The target is a cold-shock protein, a member of a family of small proteins that bind single-stranded nucleic acids. The site is a sheet face with exposed aromatic side chains, bordered by loops bearing lysines. The binder is a 126-residue nanobody.

Target sequence: MANGTVKFFNQDKGFGFITPDDGGQDVFVHVSAVQGSTPLRDGQKVSYDLGQDRKTGKSKAENVRAI

Starting nanobody: QVQLVESGGGLVQAGGSLRLSCAVSGRLSDILSMGWFRQAPGKEREFVATIYVEGGITLYADSVKGRFTISRDTAKNMVFLQMNSLKIEDTALYYCAVEALEGGNYSSPDDIYDYWGQGTQVTVSS

Folding the sequences together gives this model.
Amino acid sequence: MANGTVKFFNQDKGFGFITPDDGGQDVFVHVSAVQGSTPLRDGQKVSYDLGQDRKTGKSKAENVRAI
Amino acid sequence: QVQLVESGGGLVQAGGSLRLSCAVSGRLSDILSMGWFRQAPGKEREFVATIYVEGGITLYADSVKGRFTISRDTAKNMVFLQMNSLKIEDTALYYCAVEALEGGNYSSPDDIYDYWGQGTQVTVSS
């Protein structure tokens, strides 16, 4: 589990990026990985699990929650 | 028809530099990302670098951070990989790849299509 801040979230396209609190590269988030009913917004603080896209090996966020 | 054409590979001494180019032609819906992957003989293909069209966000594999820089030319649908401080371990076939959104939205992961080039060989010698 990691914490971060939503850098941006494009509601129309269903994806965005999270800036990790610990530093490091921004992390891709797809809308399907967002828990609960609260829409993500730019600047929203979140917790998430760091996963990998199986076809590309790129990092992605999973189980994303507003905090 | 979508075509991805890589160029710029070759033989280079360790410590040297190369710049890879990828030209994307044909009809694509919305491009999500453009990037580079590589595969050495007997190994699985691995992620190298990607640039996301929205936001201009660049991502790198740990093994290339600080040595490789990805960039794009938005007017020409081209993506580039500047490779500096090359190591023997960087020897591989380098593929350009594009992720595109079918229909302009992707509320499902299944709406993302992957397009791949044929690859360009990079060989780093001691």

All structures and binding changes here are computed, not measured. Numbering runs sequentially along each chain and follows no antibody scheme.

In the starting model, the binder's CDR2 residues Y52, E54 and I57 cover the target's F8, F15, F17 and F28. From CDR1, L32 touches target F15 and D30 pairs with target K13. In CDR3, E99 and D114 form salt bridges to target K58 and K55, respectively. Each mutant is built on the running best, initially this starting design.

The first mutant combines Y52L and L59Y in CDR2 with Y106D in CDR3. Predicted affinity is greatly diminished versus the running best. Y52 had rested on target F17 and F28 and hydrogen-bonded to K58, while L59 touched target Q25. Y106 had lain against target F15 and H30, with backbone-mediated hydrogen bonds to K13 and H30. The mutant cannot be placed reliably on the target. Losing aromatic rings is a plausible cause, but the replacements can't be separated.

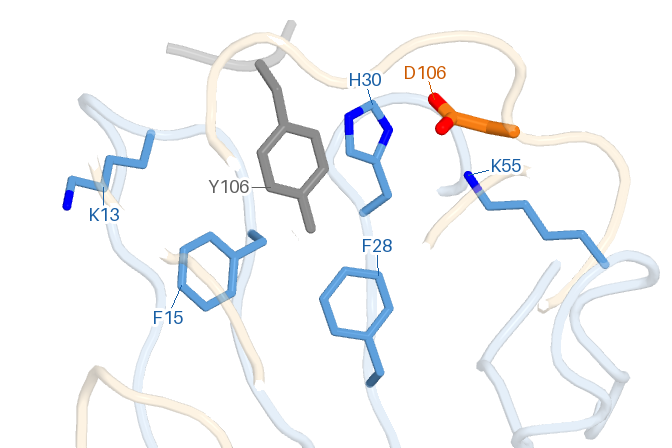
Y106D laid onto the earlier pose, with the old side chain in gray, the new one in orange and target K13, F15, F28, H30 and K55 in blue. Only one of the repeated predictions is pictured each time, with dashes for its possible hydrogen bonds; the text goes by what most predictions agree on, which may be fewer bonds.

Adding I57L, S107L and D114N to the binder is predicted to make binding much weaker. I57 had contacted target F8 and F17, S107 in CDR3 only grazed target H30 and V31, and D114 paired with target K55. Leucine branches differently from isoleucine and is bulkier than serine, and asparagine has no charge. With no dependable model of the new complex, any of these could be responsible.

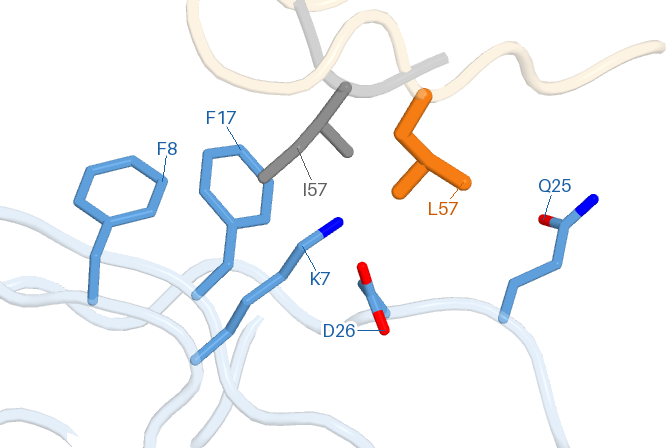
I57L with target K7, F8, F17, Q25 and D26.

In terms of predicted binding, G104S in CDR3 is a step backward from the running best. The glycine only brushed target K13, and the serine mutant has no well-defined binding position. Glycine allows backbone angles that other residues find costly, so the loop's shape may depend on it.

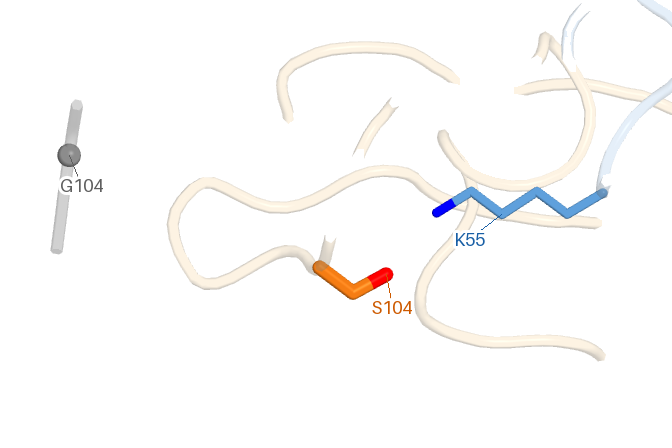
G104S laid onto the earlier pose, with target K55.

With Y52R, E54Y and Y106D together, modelled binding is severely impaired. Besides removing the tyrosines described above, this takes away E54, which lay against target F8, N10 and F15 and hydrogen-bonded to N10. No trustworthy arrangement emerges. Charged side chains may be poor substitutes for rings that covered phenylalanines, though E54Y could contribute too.

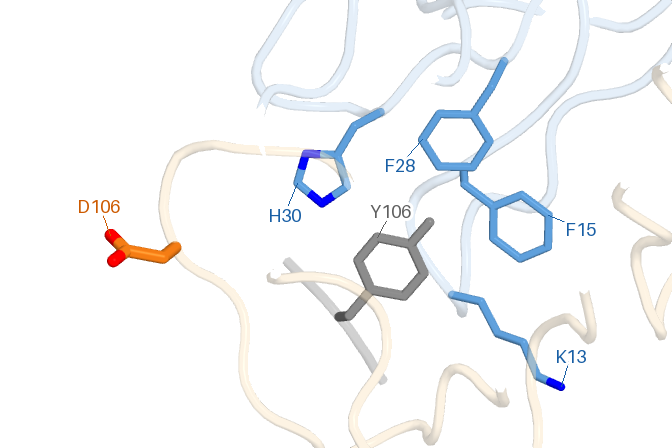
Y106D laid onto the earlier pose, with target K13, F15, F28 and H30.

For Y52F alone, predicted affinity is far below that of the running best. Phenylalanine keeps the ring that met target F17 and F28 but lacks the hydroxyl, and that small change leaves the binder without a reliable placement. The likely inference is that the hydrogen bond to target K58 matters, so an aromatic ring alone is not enough.

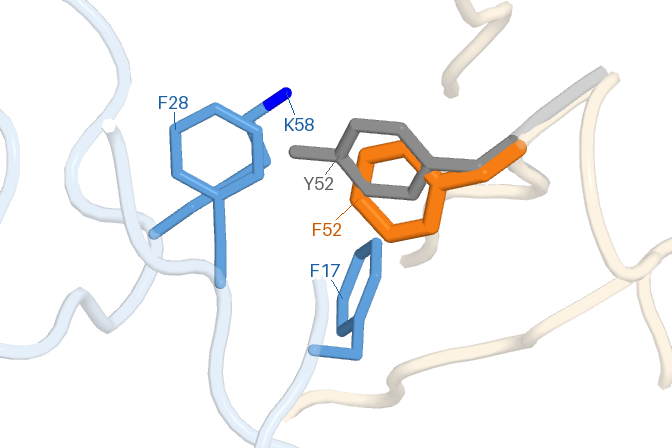
Y52F laid onto the earlier pose, with target F17, F28 and K58.

Adding Y113I in CDR3 is expected to make binding tighter. Neither the tyrosine nor the isoleucine touches the target consistently, so the contacts don't explain the gain. An indirect effect on the loop's conformation is possible. This mutant becomes the running best.

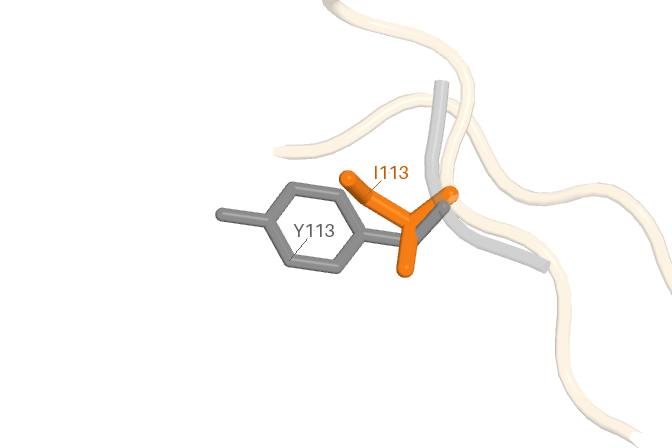
Y113I, with no target residue close enough to be drawn.

In terms of computed binding, Y52A with E54I and S108Q is a long step backward. Alanine gives up the ring against target F17 and F28 and the bond to K58, and an isoleucine side chain cannot hydrogen-bond to target N10. S108 in CDR3 had only skimmed target H30. The new complex is too uncertain to read, but given Y52F, losing the tyrosine could be sufficient.

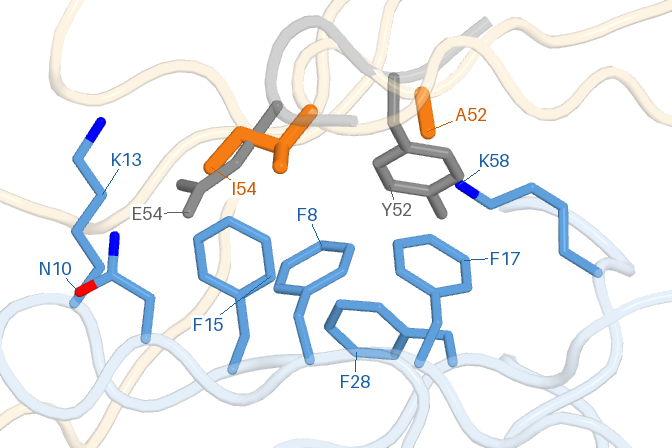
E54I and Y52A with target F8, N10, K13, F15, F17, F28 and K58.

Under Y106D by itself, predicted binding is impaired. In the running best, Y106 leans on target K13, whereas the aspartate makes no lasting contact. You might expect an acid near a lysine to form a salt bridge, but none appears. Perhaps aspartate is too short, while the ring can reach the lysine's hydrocarbon stem.

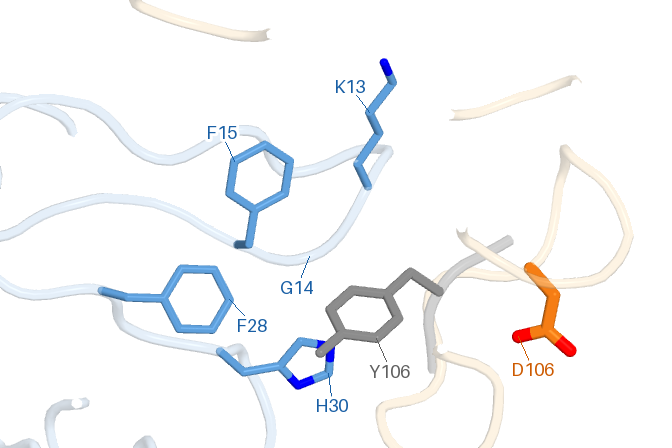
Y106D with target K13, G14, F15, F28 and H30.

For I57V, predicted affinity is about that of the running best. Both side chains sit against target F17. Valine is a carbon smaller but still hydrophobic and beta-branched, which seems to be enough here. With no gain, I57 stays.

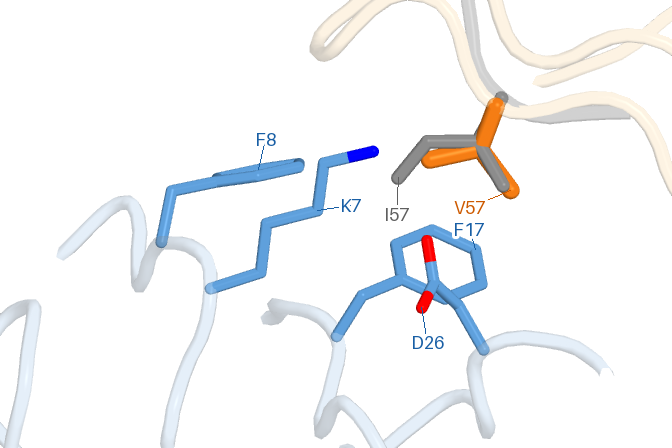
I57V with target K7, F8, F17 and D26.

Adding V53L in CDR2 and D114V in CDR3 is predicted to make binding much tighter. Position 53 has no persistent target contact before or after. At 114, the salt bridge to target K55 gives way to nonpolar contact with K55 and T56, and binder I112 gains a backbone hydrogen bond to K55. Valine may fit the lysine's stem and the threonine's methyl group without the cost of stripping water from a charge. That points to D114V, although V53L cannot be excluded. Both are carried forward.

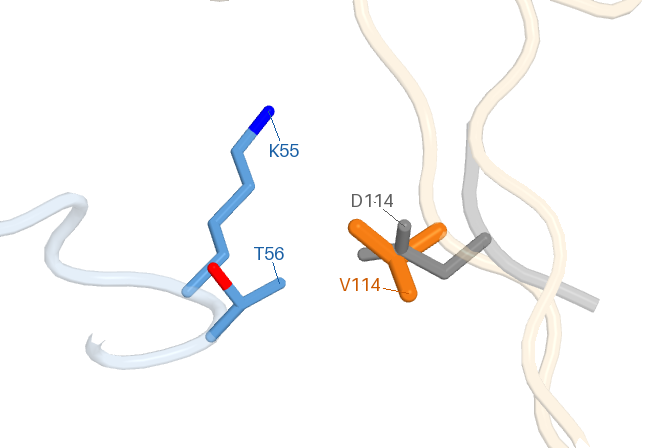
D114V with target K55 and T56.

In terms of modelled binding, the CDR3 set L101F, E102A and G103D is an improvement over the running best. L101 had only slight contact with target F15, while F101 settles against both K13 and F15. Positions 102 and 103 have no regular contact in either form. The larger ring plausibly fills this spot better, though its neighbours could also act through loop shape. All three join the running best.

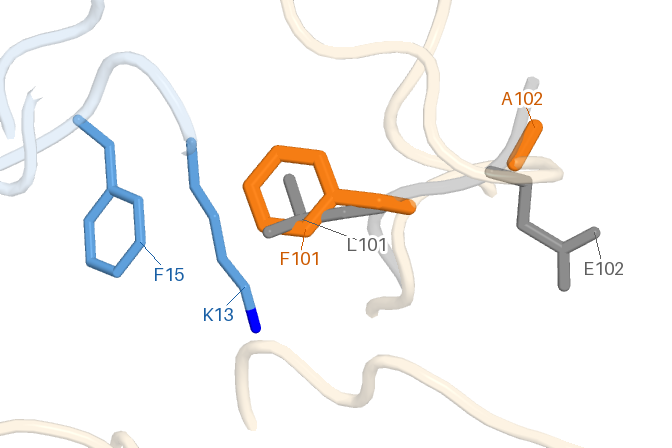
L101F and E102A with target K13 and F15.

Under Y52S, G55M and S108G, predicted binding is badly impaired. G55 in CDR2 and S108 had been marginal neighbours of target F8 and H30, respectively, and the mutant finds no convincing orientation. Serine offers a hydroxyl at 52, but presumably can neither reach target K58 nor cover F17 and F28. The other replacements may add to the loss.

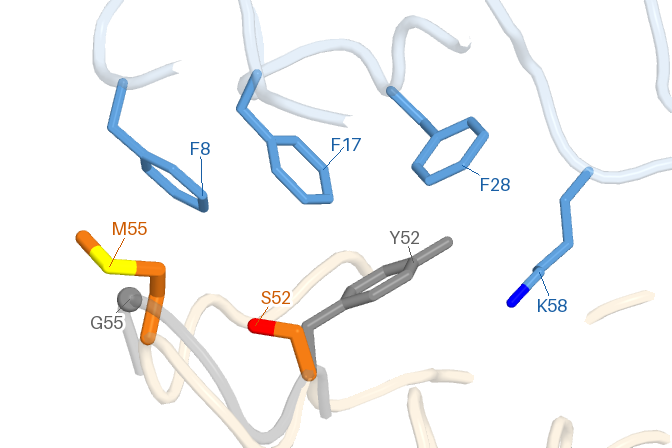
Y52S and G55M laid onto the earlier pose, with target F8, F17, F28 and K58.

For F101L with V114D, which restores the starting residues at both positions, computed affinity is sharply diminished. Leucine keeps contact with target K13 but loses F15. Aspartate trades the packing against target K55 and T56 for the old salt bridge, and binder P109 loses its backbone hydrogen bond to K55. Since L53, A102 and D103 remain, this shows that F101 and V114 matter as a pair, without dividing the credit between them.

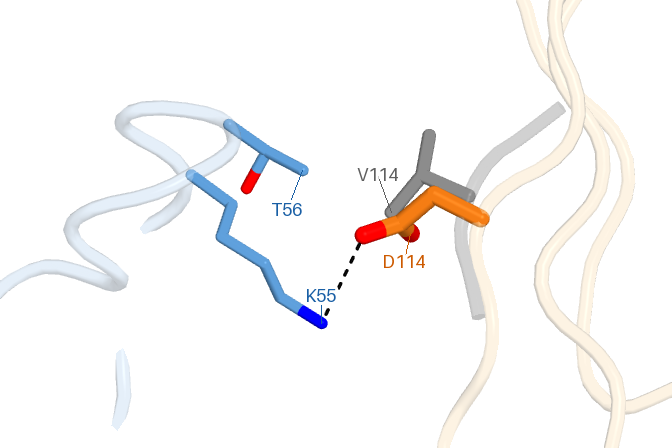
V114D with target K55 and T56.

Adding G55F, L59V and F101Y is expected to make binding weaker. F55 makes real contact with target F8, which the glycine hardly reached. V59 loses the leucine's firm contact with target Q25 and just grazes F17, Q25 and D26. Y101 stays on target F15 but hydrogen-bonds to the K13 backbone instead of lying against that residue. The new interactions apparently fail to repay the lost packing or glycine flexibility, and no single replacement can be blamed.

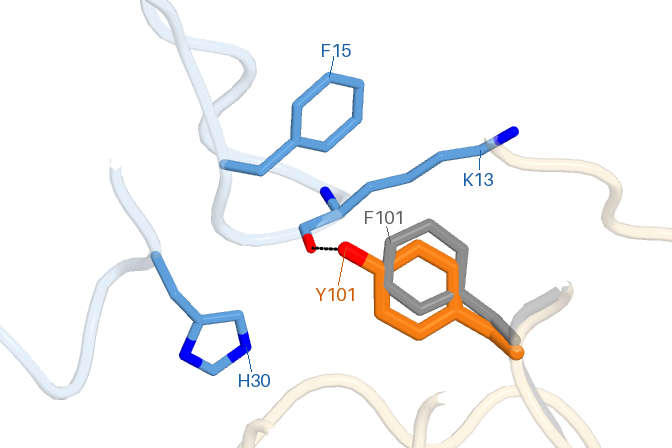
F101Y with target K13, F15 and H30.

In terms of predicted binding, E99D is a large step backward. The aspartate keeps the salt bridge to target K58 and even escapes the glutamate's proximity to the like-charged target D53. However, the hydrogen bonds from binder Y52 to target K58 and from binder P109 to target K55 disappear. The shorter acid may draw K58 out of position, disturbing the interactions around it.

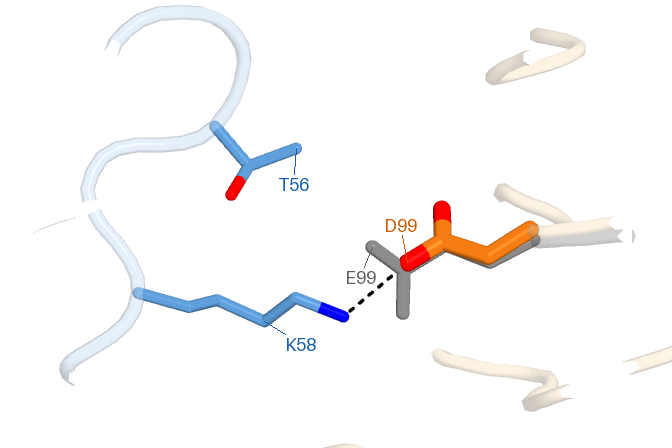
E99D with target T56 and K58.

Under S108M, modelled binding is essentially preserved. Methionine, like serine, makes only glancing contact with target H30, so the extra hydrophobic bulk seems to find nothing to cover. The running best keeps S108.

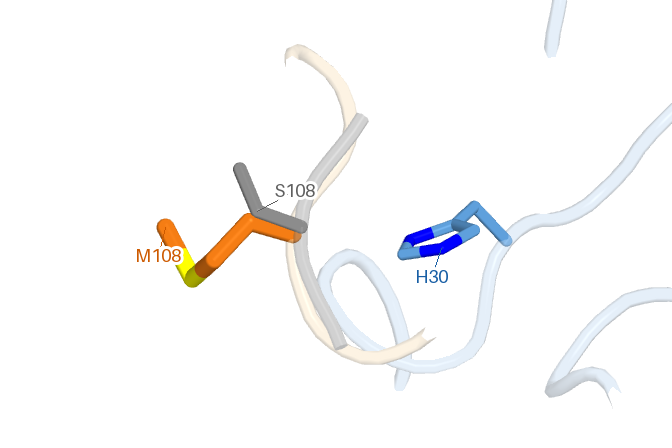
S108M with target H30.

For Y52Q with V114R, predicted affinity falls far below the running best. Glutamine can hydrogen-bond but has no ring for target F17 and F28, and arginine brings a positive charge to where valine met target K55 and T56. Either could hurt, and the complex is too poorly defined to show new contacts.

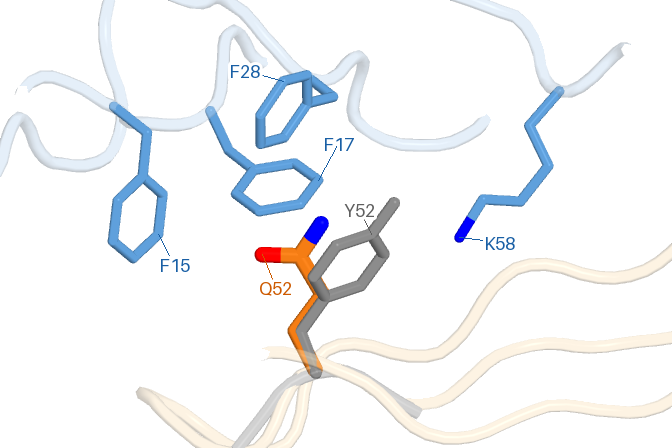
Y52Q laid onto the earlier pose, with target F15, F17, F28 and K58.

Adding I57Y is predicted to make binding much weaker. Isoleucine sits against target K7 and F17 in the running best, and tyrosine keeps both while adding F8, so the contacts alone don't explain the loss. Since valine was tolerated, the position may suit a compact, beta-branched side chain better than a long ring.

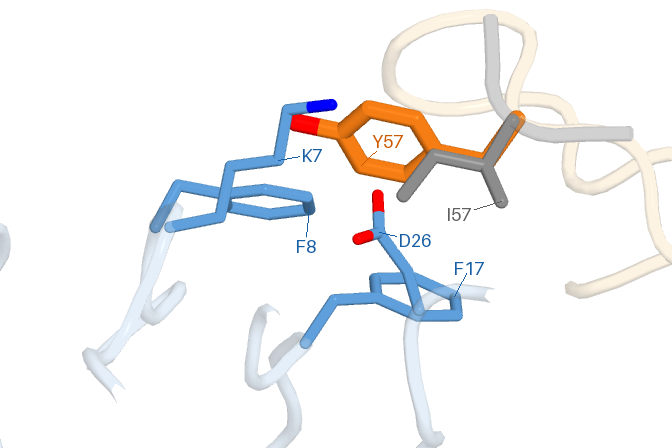
I57Y with target K7, F8, F17 and D26.

In terms of computed binding, L32H in CDR1 is a loss relative to the running best. Histidine touches target F15 and F28 just as leucine did, but binder Y52 comes away from target F28 and binder F101 from target K13. The more polar, flat ring probably fits this hydrophobic patch less well and unsettles its neighbours.

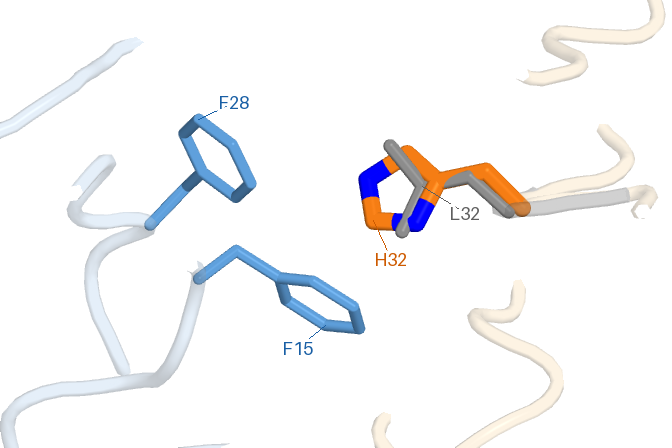
L32H with target F15 and F28.

The best design overall carries V53L, L101F, E102A, G103D, Y113I and D114V. It is predicted to bind far better than the start, and its interface is modelled with confidence.

Final sequence: QVQLVESGGGLVQAGGSLRLSCAVSGRLSDILSMGWFRQAPGKEREFVATIYLEGGITLYADSVKGRFTISRDTAKNMVFLQMNSLKIEDTALYYCAVEAFADGNYSSPDDIIVYWGQGTQVTVSS

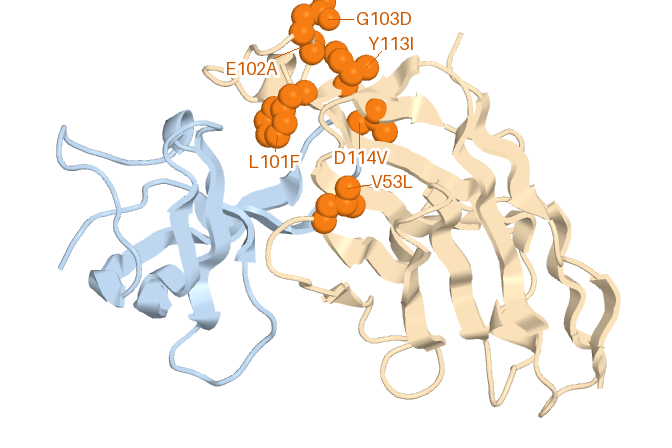
The whole final complex, with the target in pale blue, the binder in pale orange and the side chains that differ from the start as orange spheres.

For this target, the predictions favor a binder that covers the exposed phenylalanines and holds target K58 precisely. Keep tyrosine at binder position 52, where it offers both a ring for target F17 and F28 and a hydrogen bond to K58. Every mutant that replaces it fares far worse, though only Y52F tests it alone. Keep the full length of glutamate at 99, leucine at 32, and isoleucine or valine at 57. Binder D30 and E54 also make polar contacts, to target K13 and N10, but their separate worth is untested.

In CDR3, the predictions favor phenylalanine at 101 against target K13 and F15, together with valine at 114 against target K55 and T56. They also favor tyrosine at 106, glycine at 104 and isoleucine at 113, the last two for reasons that direct contacts do not reveal. Avoid a bulky ring at 57, histidine at 32 and aspartate at 99 or 106. And don't assume that every target lysine needs an acid opposite it: at K55, the better-predicted designs use nonpolar packing and backbone hydrogen bonds in place of a salt bridge.